Student: The target is a minor capsid protein from Ligilactobacillus.

Target sequence: MMPLVSRKLCKQSISLLKESAKKDRFGKSVTTTTGTEIKNVLVQEQTIYSGTNDNRQVTANAVAFLFDKISSPMPQLDRHSVGKKIEYHGQQWTITNLVTNYYPTNPNKVFSYEIEVL

Starting nanobody: QVQLQESGGGLVQAGGSLRLSCTASGRTSGTKVMGWFRQAPGKDREFVAAIIVLVGASDNAGSVKGRFTISRDNAKNTVYLQMNSLKPEDTAVYYCAAVRFYSMFEPGDYQYWGQGTQVTVSS

Computed backbone of the complex, before any changes:
């Protein structure tokens, strides 16, 4: 089975942001931010809820989908990515949840990520 | 265990419209893609349209682009196929299908199937 998603849906880009703390020449901590651009991403701005009908809470206002063999470069993400930021259309969004989907025939190989952001 | 029930088929004159519905029940959490396929007499089952359930992103077969629209109502676990400008060549049994993996086009990748609903377009 070879999963196949329409490439025409994946026309957007995001940047994964990484912050580093470094000391300047005076010993003060300075935060620098670097970005890694990922192309061919599906981004959908949509309110995502979690919980029951009576206790629903917003957990995302956008989802970015990355698919192996479509999105490039394909990053390595895990639960430690939650709380970090992405940039999309000049705005920064905080990762609130990450869903990792693996190939059915190879559970060590990531097929896709769903990056939920606020 | 996902059960799919189609409705909305019938007889319609060329140029007319129909709206098909497919309601999912059972263990519907985890379904990633739902789609519509059709099978005309003497032909293989072919892709019509599919939708990514979480976000509503969708794609259609080229032969129905501009005429058919797939949509969803997640609160009702229902997808719809709005079929406009129907032609006699659209006559087929239309099947709803679902899969717990991100695959949109291949009928062999879909795990759950409805019983089908007949659409007949007369000239």
């Amino acid at each position: 089975m070879m999963p196949l998603v329409s490439r025409k849906l994946c026309k957007q880009s995001i940047s994964l942001l990484k912050e580093s703390a470094k000391k300047d020449r005076f010993g003060k901590s300075v935060t620098t931010t670097t970005g890694t651009e990922i192309k061919n991403v599906l981004v959908q701005e949509q309110t995502i809820y979690s919980g029951t009908n009576d206790n629903r809470q917003v957990t995302a206002n956008a989802v970015a989908f990355l698919f192996d063999k479509i999105s490039s470069p394909m990053p390595q993400l895990d639960r430690h990515s939650v709380g970090k930021k992405i940039e999309y259309h000049g705005q920064q969004w905080t990762i609130t949840n990450l869903v990792t989907n693996y190939y059915p025939t190879n559970p060590n190989k990531v097929f896709s990520y769903e990056i939920e952001v606020l | 265990q996902v059960q799919l029930q189609e409705s909305g088929g019938g007889l319609v004159q060329a140029g007319g419209s129909l709206r098909l519905s497919c309601t999912a029940s059972g263990r519907t959490s985890g379904t990633k893609v739902m789609g519509w396929f059709r099978q005309a007499p003497g032909k293989d089952r072919e892709f019509v349209a599919a939708i990514i359930v979480l976000v509503g992103a969708s794609d259609n077969a080229g032969s129905v682009k501009g005429r058919f629209t797939i949509s969803r109502d997640n609160a009702k676990n229902t997808v719809y196929l709005q079929m406009n400008s129907l032609k006699p060549e659209d006559t087929a049994v239309y099947y709803c299908a679902a899969v717990r993996f991100y695959s949109m086009f291949e009928p062999g990748d879909y795990q759950y199937w409805g019983q089908g609903t007949q659409v007949t377009v007369s000239s």

Tutor: The structures are modelled, so every effect on binding is a prediction rather than a measurement.

Student: What does F101D+S103N do to the binder in the first trial?

Tutor: Predicted affinity decreases. Binder Phe101 rests against target Pro104 and Phe111, while binder Ser103 only grazes target Leu4. The variant cannot be placed reliably, so its contacts are unknown. A charged aspartate probably suits that nonpolar patch poorly, though the two mutations aren't separated. The starting design remains the baseline.

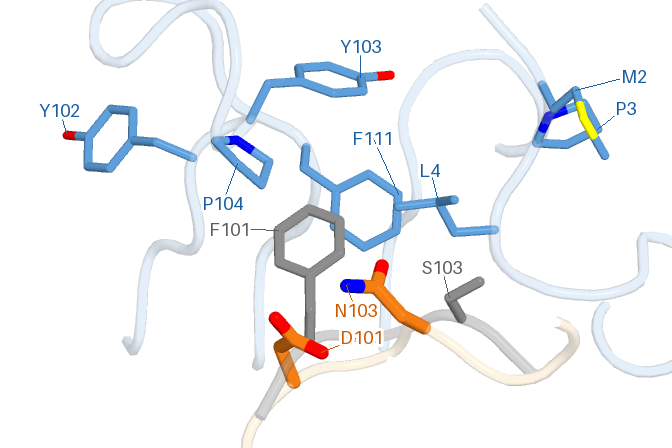
F101D+S103N near target Leu4, Pro104 and Phe111, with old side chains gray, new ones orange and target residues blue. Throughout, dashed lines are the polar contacts of just the one model drawn; a bond that most other predictions lack is treated as absent in the text.

Student: How does I52A+F105T fare?

Tutor: It underperforms in silico, with no dependable binding geometry. In the baseline, binder Ile52 lightly touches target Leu9, Leu42 and Phe65, and binder Phe105 lies along target Leu4, Val5 and Ser6. Both mutations remove hydrophobic bulk, so either could loosen the fit.

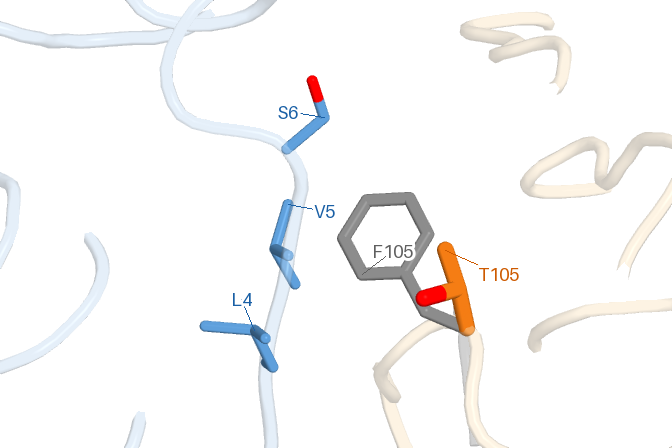
F105T, overlaid on the baseline pose, beside target Leu4, Val5 and Ser6.

Student: And I52T on its own?

Tutor: Predicted affinity decreases sharply, and the binder's placement becomes uncertain. Its Ile52 evidently matters more than those light contacts suggest. Threonine is also branched, but smaller and polar, and its hydroxyl may lack a partner among target Leu9, Leu42 and Phe65.

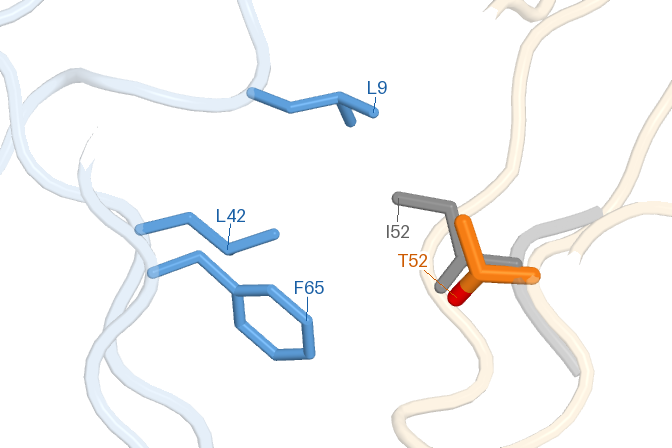
I52T, overlaid on the baseline pose, near target Leu9, Leu42 and Phe65.

Student: What about Y102F?

Tutor: Predicted affinity is essentially unchanged, so the baseline stays. Binder Tyr102 sits against target Phe65, Phe67, Phe111 and Glu114, and hydrogen-bonds to that glutamate. Phenylalanine loses the bond but keeps the packing, while binder Leu54 gains contact with target Val63. The ring seems to matter more than its hydroxyl.

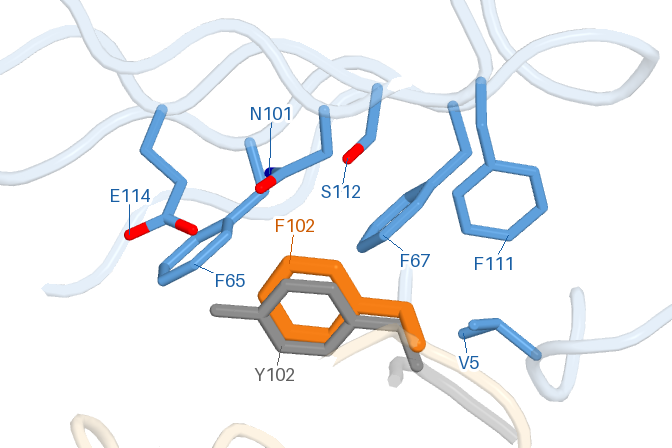
Y102F among target Phe65, Phe67, Phe111 and Glu114.

Student: What happens with E106Y?

Tutor: It is expected to enhance affinity. Binder Glu106 has no stable contact with the target, whereas tyrosine reaches target Leu4. A ring can cover a leucine's nonpolar surface better than a carboxylate can, which plausibly explains the gain. E106Y joins the baseline.

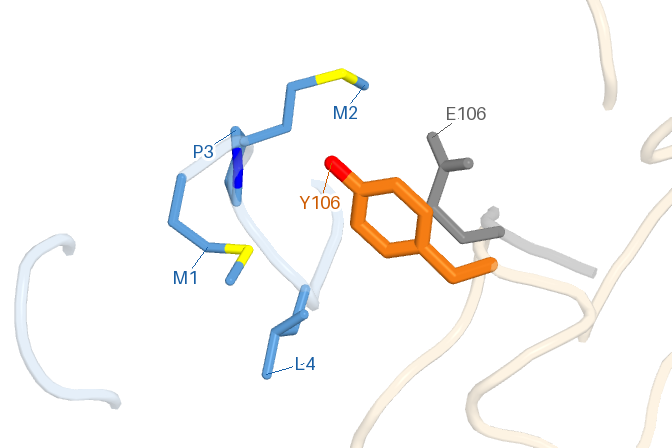
E106Y beside target Met1, Met2, Pro3 and Leu4.

Student: How does L54K+Y102F compare with that?

Tutor: The modelled interface improves, and both mutations carry forward. Binder Leu54 contacts target Ile48 and Phe65, with a backbone hydrogen bond to target Gln46. Lysine retains only the Phe65 contact, but adds salt bridges to target Glu114 and Glu116. Binder Phe102 keeps its aromatic neighbours while losing contact with target Asn101 and the hydrogen bond to target Glu114. Since Y102F alone is neutral on the earlier baseline, the lysine's charge pairing is the likelier cause.

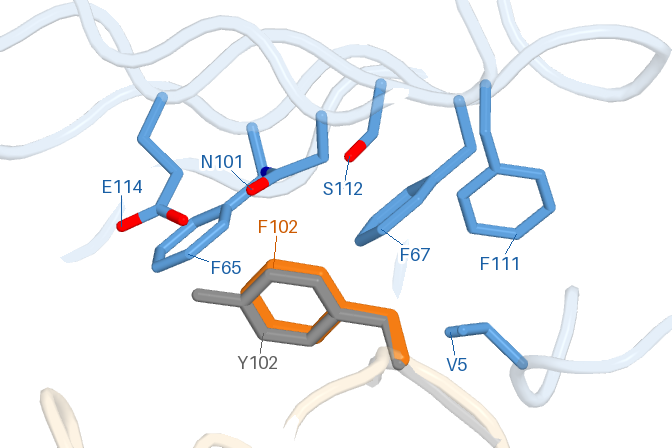
Y102F with target Phe65, Phe67, Asn101, Phe111 and Glu114.

Student: What does F101W do?

Tutor: It is expected to reduce affinity. Binder Phe101 touches both Pro104 and Phe111 on the target, but tryptophan keeps only the proline. Its larger ring system may be unable to settle against both.

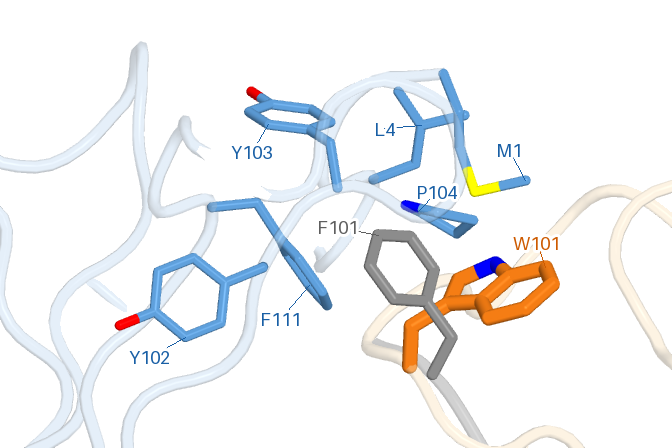
F101W near target Pro104 and Phe111.

Student: And the trial with I52D+V55L?

Tutor: It underperforms badly in silico, yielding no trustworthy complex. In the baseline, binder Ile52 leans on target Phe65, and binder Val55 fits against target Gln44, Val63 and Phe65. Burying an aspartate is costly and leucine might crowd the site, but their effects can't be separated here.

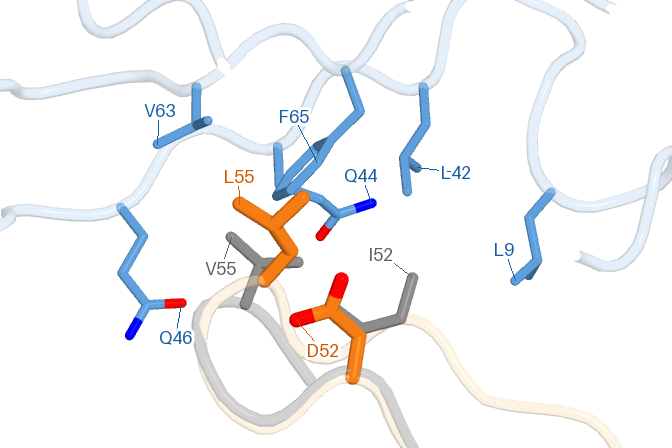
I52D+V55L, overlaid on the baseline pose, near target Leu42, Gln44, Val63 and Phe65.

Student: What comes of S58A+F102R?

Tutor: A large decrease in predicted affinity. Binder Ser58 merely brushes target Leu9, while binder Phe102 nestles among target Phe65, Phe67, Phe111 and Glu114. The new contacts can't be read reliably. Charge inside that aromatic cluster is a plausible problem despite the nearby glutamate, although S58A may contribute.

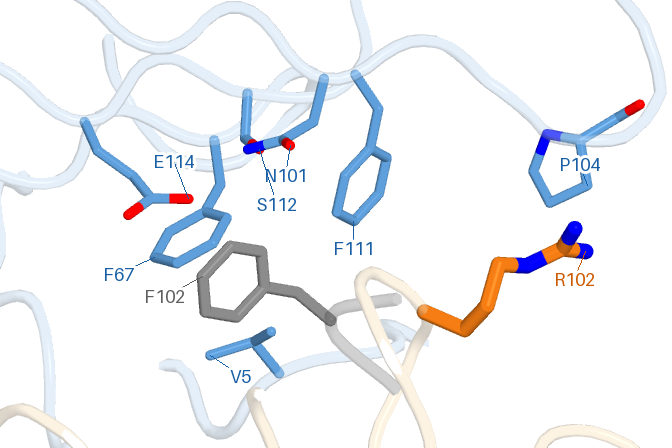
F102R, overlaid on the baseline pose, near target Phe67, Phe111 and Glu114.

Student: What about F102Q alone?

Tutor: That is expected to reduce affinity greatly, and no convincing arrangement emerges. Glutamine is uncharged, so charge isn't the only issue at binder position 102. With tyrosine and phenylalanine both tolerated, the target's phenylalanine cluster appears to need a ring to pack against.

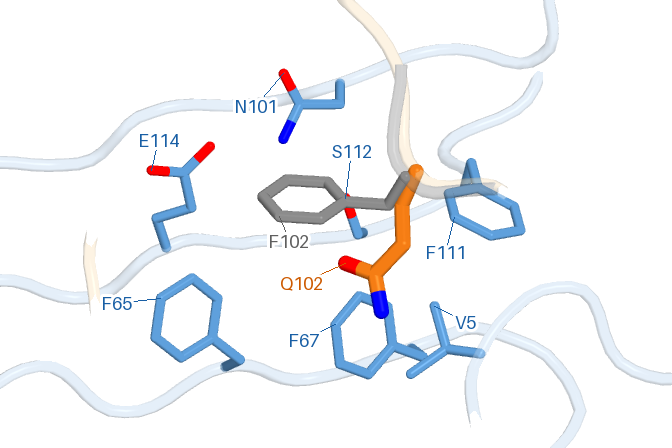
F102Q, overlaid on the baseline pose, among target Phe65, Phe67 and Phe111.

Student: How does F102Y+F105Y turn out?

Tutor: The modelled interface deteriorates. Both rings keep their packing, and each adds a hydrogen bond: binder Tyr102 to target Glu114, and binder Tyr105 to the backbone of target Ser6. However, binder Asp59 loses its hydrogen bond to target Ser6 and its packing against target Lys8. The new bonds may not repay that disruption and the cost of stripping water from the hydroxyls.

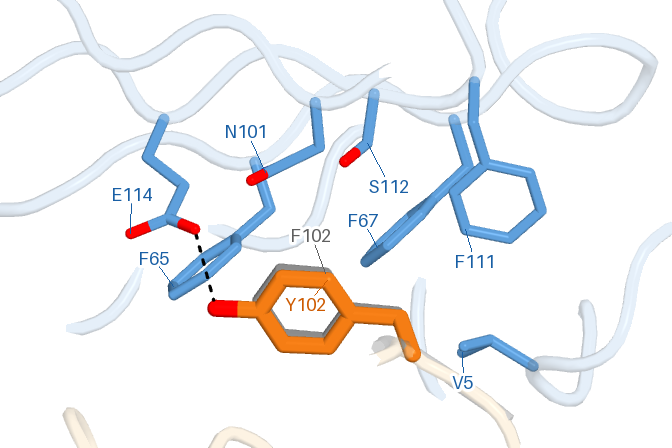
F102Y beside target Phe65, Phe67, Phe111 and Glu114.

Student: What is the effect of V55T?

Tutor: Predicted affinity decreases steeply. Threonine resembles valine in shape and still meets target Gln44 and Phe65, but loses target Val63. Binder Ile52 also loses its packing against target Phe65, while binder Lys54 gains a backbone hydrogen bond to target Gln46. Exchanging a methyl for a hydroxyl probably disturbs a snug hydrophobic patch.

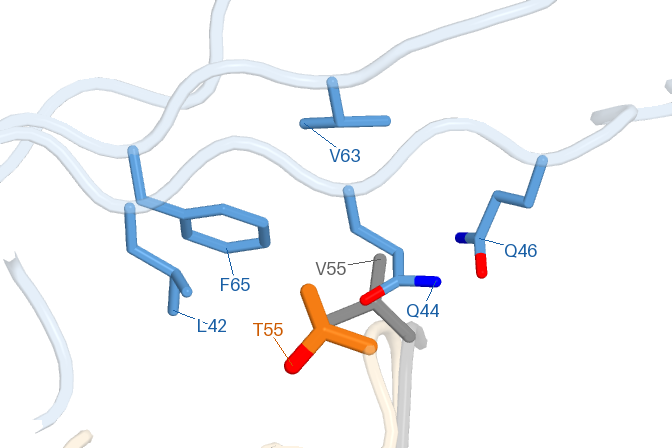
V55T near target Gln44, Val63 and Phe65.

Student: And I52G+S58P+F105I?

Tutor: This variant underperforms in silico by a wide margin, and its position on the target is unresolved. Glycine removes the side chain that meets target Phe65, proline constrains the binder backbone near target Leu9, and isoleucine replaces the ring lying along target Leu4, Val5 and Ser6. Any of these could be responsible.

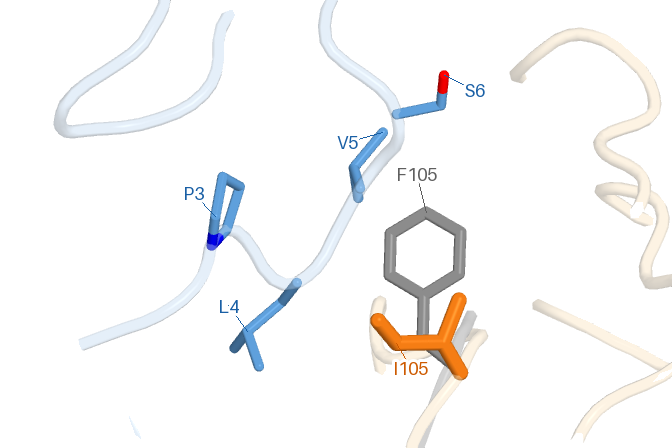
F105I, overlaid on the baseline pose, beside target Leu4, Val5 and Ser6.

Student: Where does S58V+D59N lead?

Tutor: The modelled interface deteriorates markedly. Binder Asp59 packs against target Ser6 and Lys8, hydrogen-bonding to the serine and forming a salt bridge with the lysine. Asparagine keeps only the hydrogen bond. Binder Val58 skims target Leu9 as serine does, and binder Tyr106 shifts from target Leu4 to Pro3. The lost charge pair is a likely cause, though this trial doesn't isolate it.

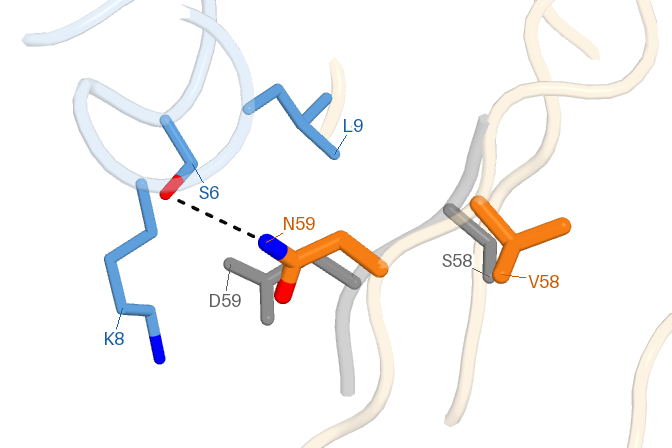
S58V+D59N near target Ser6, Lys8 and Leu9.

Student: What does S58F+F101L+Y106L give?

Tutor: It outperforms the baseline in silico and replaces it. Binder Leu101 retains target Pro104 and Phe111 and adds target Met1. Binder Leu106 keeps target Leu4 but loses Met2, binder Phe58 still only grazes target Leu9, and binder Phe102 loses target Phe111. Leucines may fit the target's nonpolar N-terminus well, but these mixed contact changes don't clearly explain the gain or single out a mutation.

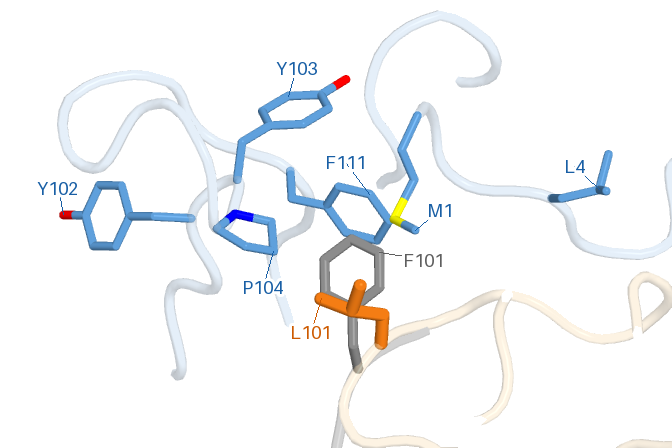
F101L near target Met1, Pro104 and Phe111.

Student: How about K54R?

Tutor: Predicted affinity decreases substantially, so lysine stays. Arginine preserves the salt bridges to target Glu114 and Glu116 but loses lysine's packing against target Ile48 and Phe65. Elsewhere, binder Ala57 loses target Gln44, while binder Phe102 regains target Phe111. Positive charge alone seems insufficient, and arginine's broad end group may fit less well than lysine's slender chain.

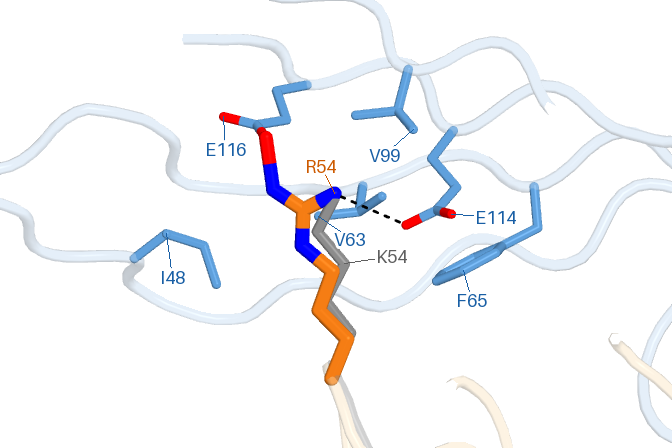
K54R among target Ile48, Phe65, Glu114 and Glu116.

Student: Which design is best overall?

Tutor: The one carrying L54K+S58F+F101L+Y102F+E106L. Its predicted affinity is far above the starting design's, and its interface is modelled with confidence.

Final sequence: QVQLQESGGGLVQAGGSLRLSCTASGRTSGTKVMGWFRQAPGKDREFVAAIIVKVGAFDNAGSVKGRFTISRDNAKNTVYLQMNSLKPEDTAVYYCAAVRLFSMFLPGDYQYWGQGTQVTVSS

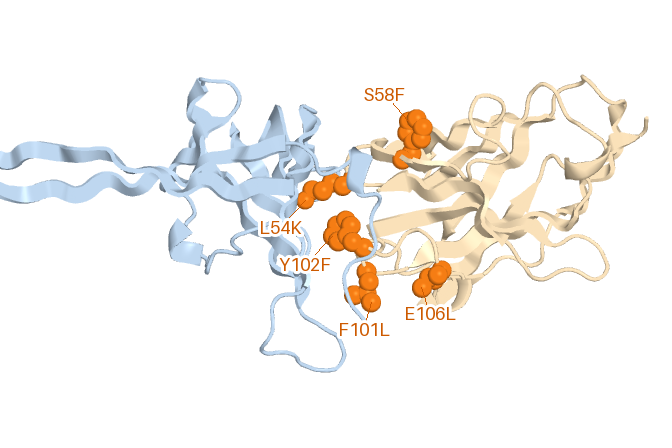
The whole final complex, with the target pale blue, the binder pale orange and side chains that differ from the start as orange spheres.

Student: What does this target want from a binder?

Tutor: The predictions favor a hydrophobic core around target Phe65, supplied by binder Ile52, Val55 and an aromatic ring at position 102. They also favor nonpolar cover for the target's N-terminal stretch from binder Leu101, Phe105 and Leu106, with Leu101 reaching target Pro104 and Phe111 too.

Around that core, they favor matched charges: binder Lys54 for target Glu114 and Glu116, and binder Asp59 for target Lys8. Other contacts persist but go untested, including binder Lys32 with target Glu114, binder Arg72 with target Gln46, and a backbone hydrogen bond between binder Met104 and target Leu4.

On the binder, the predictions argue against polar residues at 52 and 55, losing the ring at 102, tryptophan at 101 and arginine at 54. Replacing Asp59 or Phe105 also looks unfavorable, though that evidence comes only from combined mutations.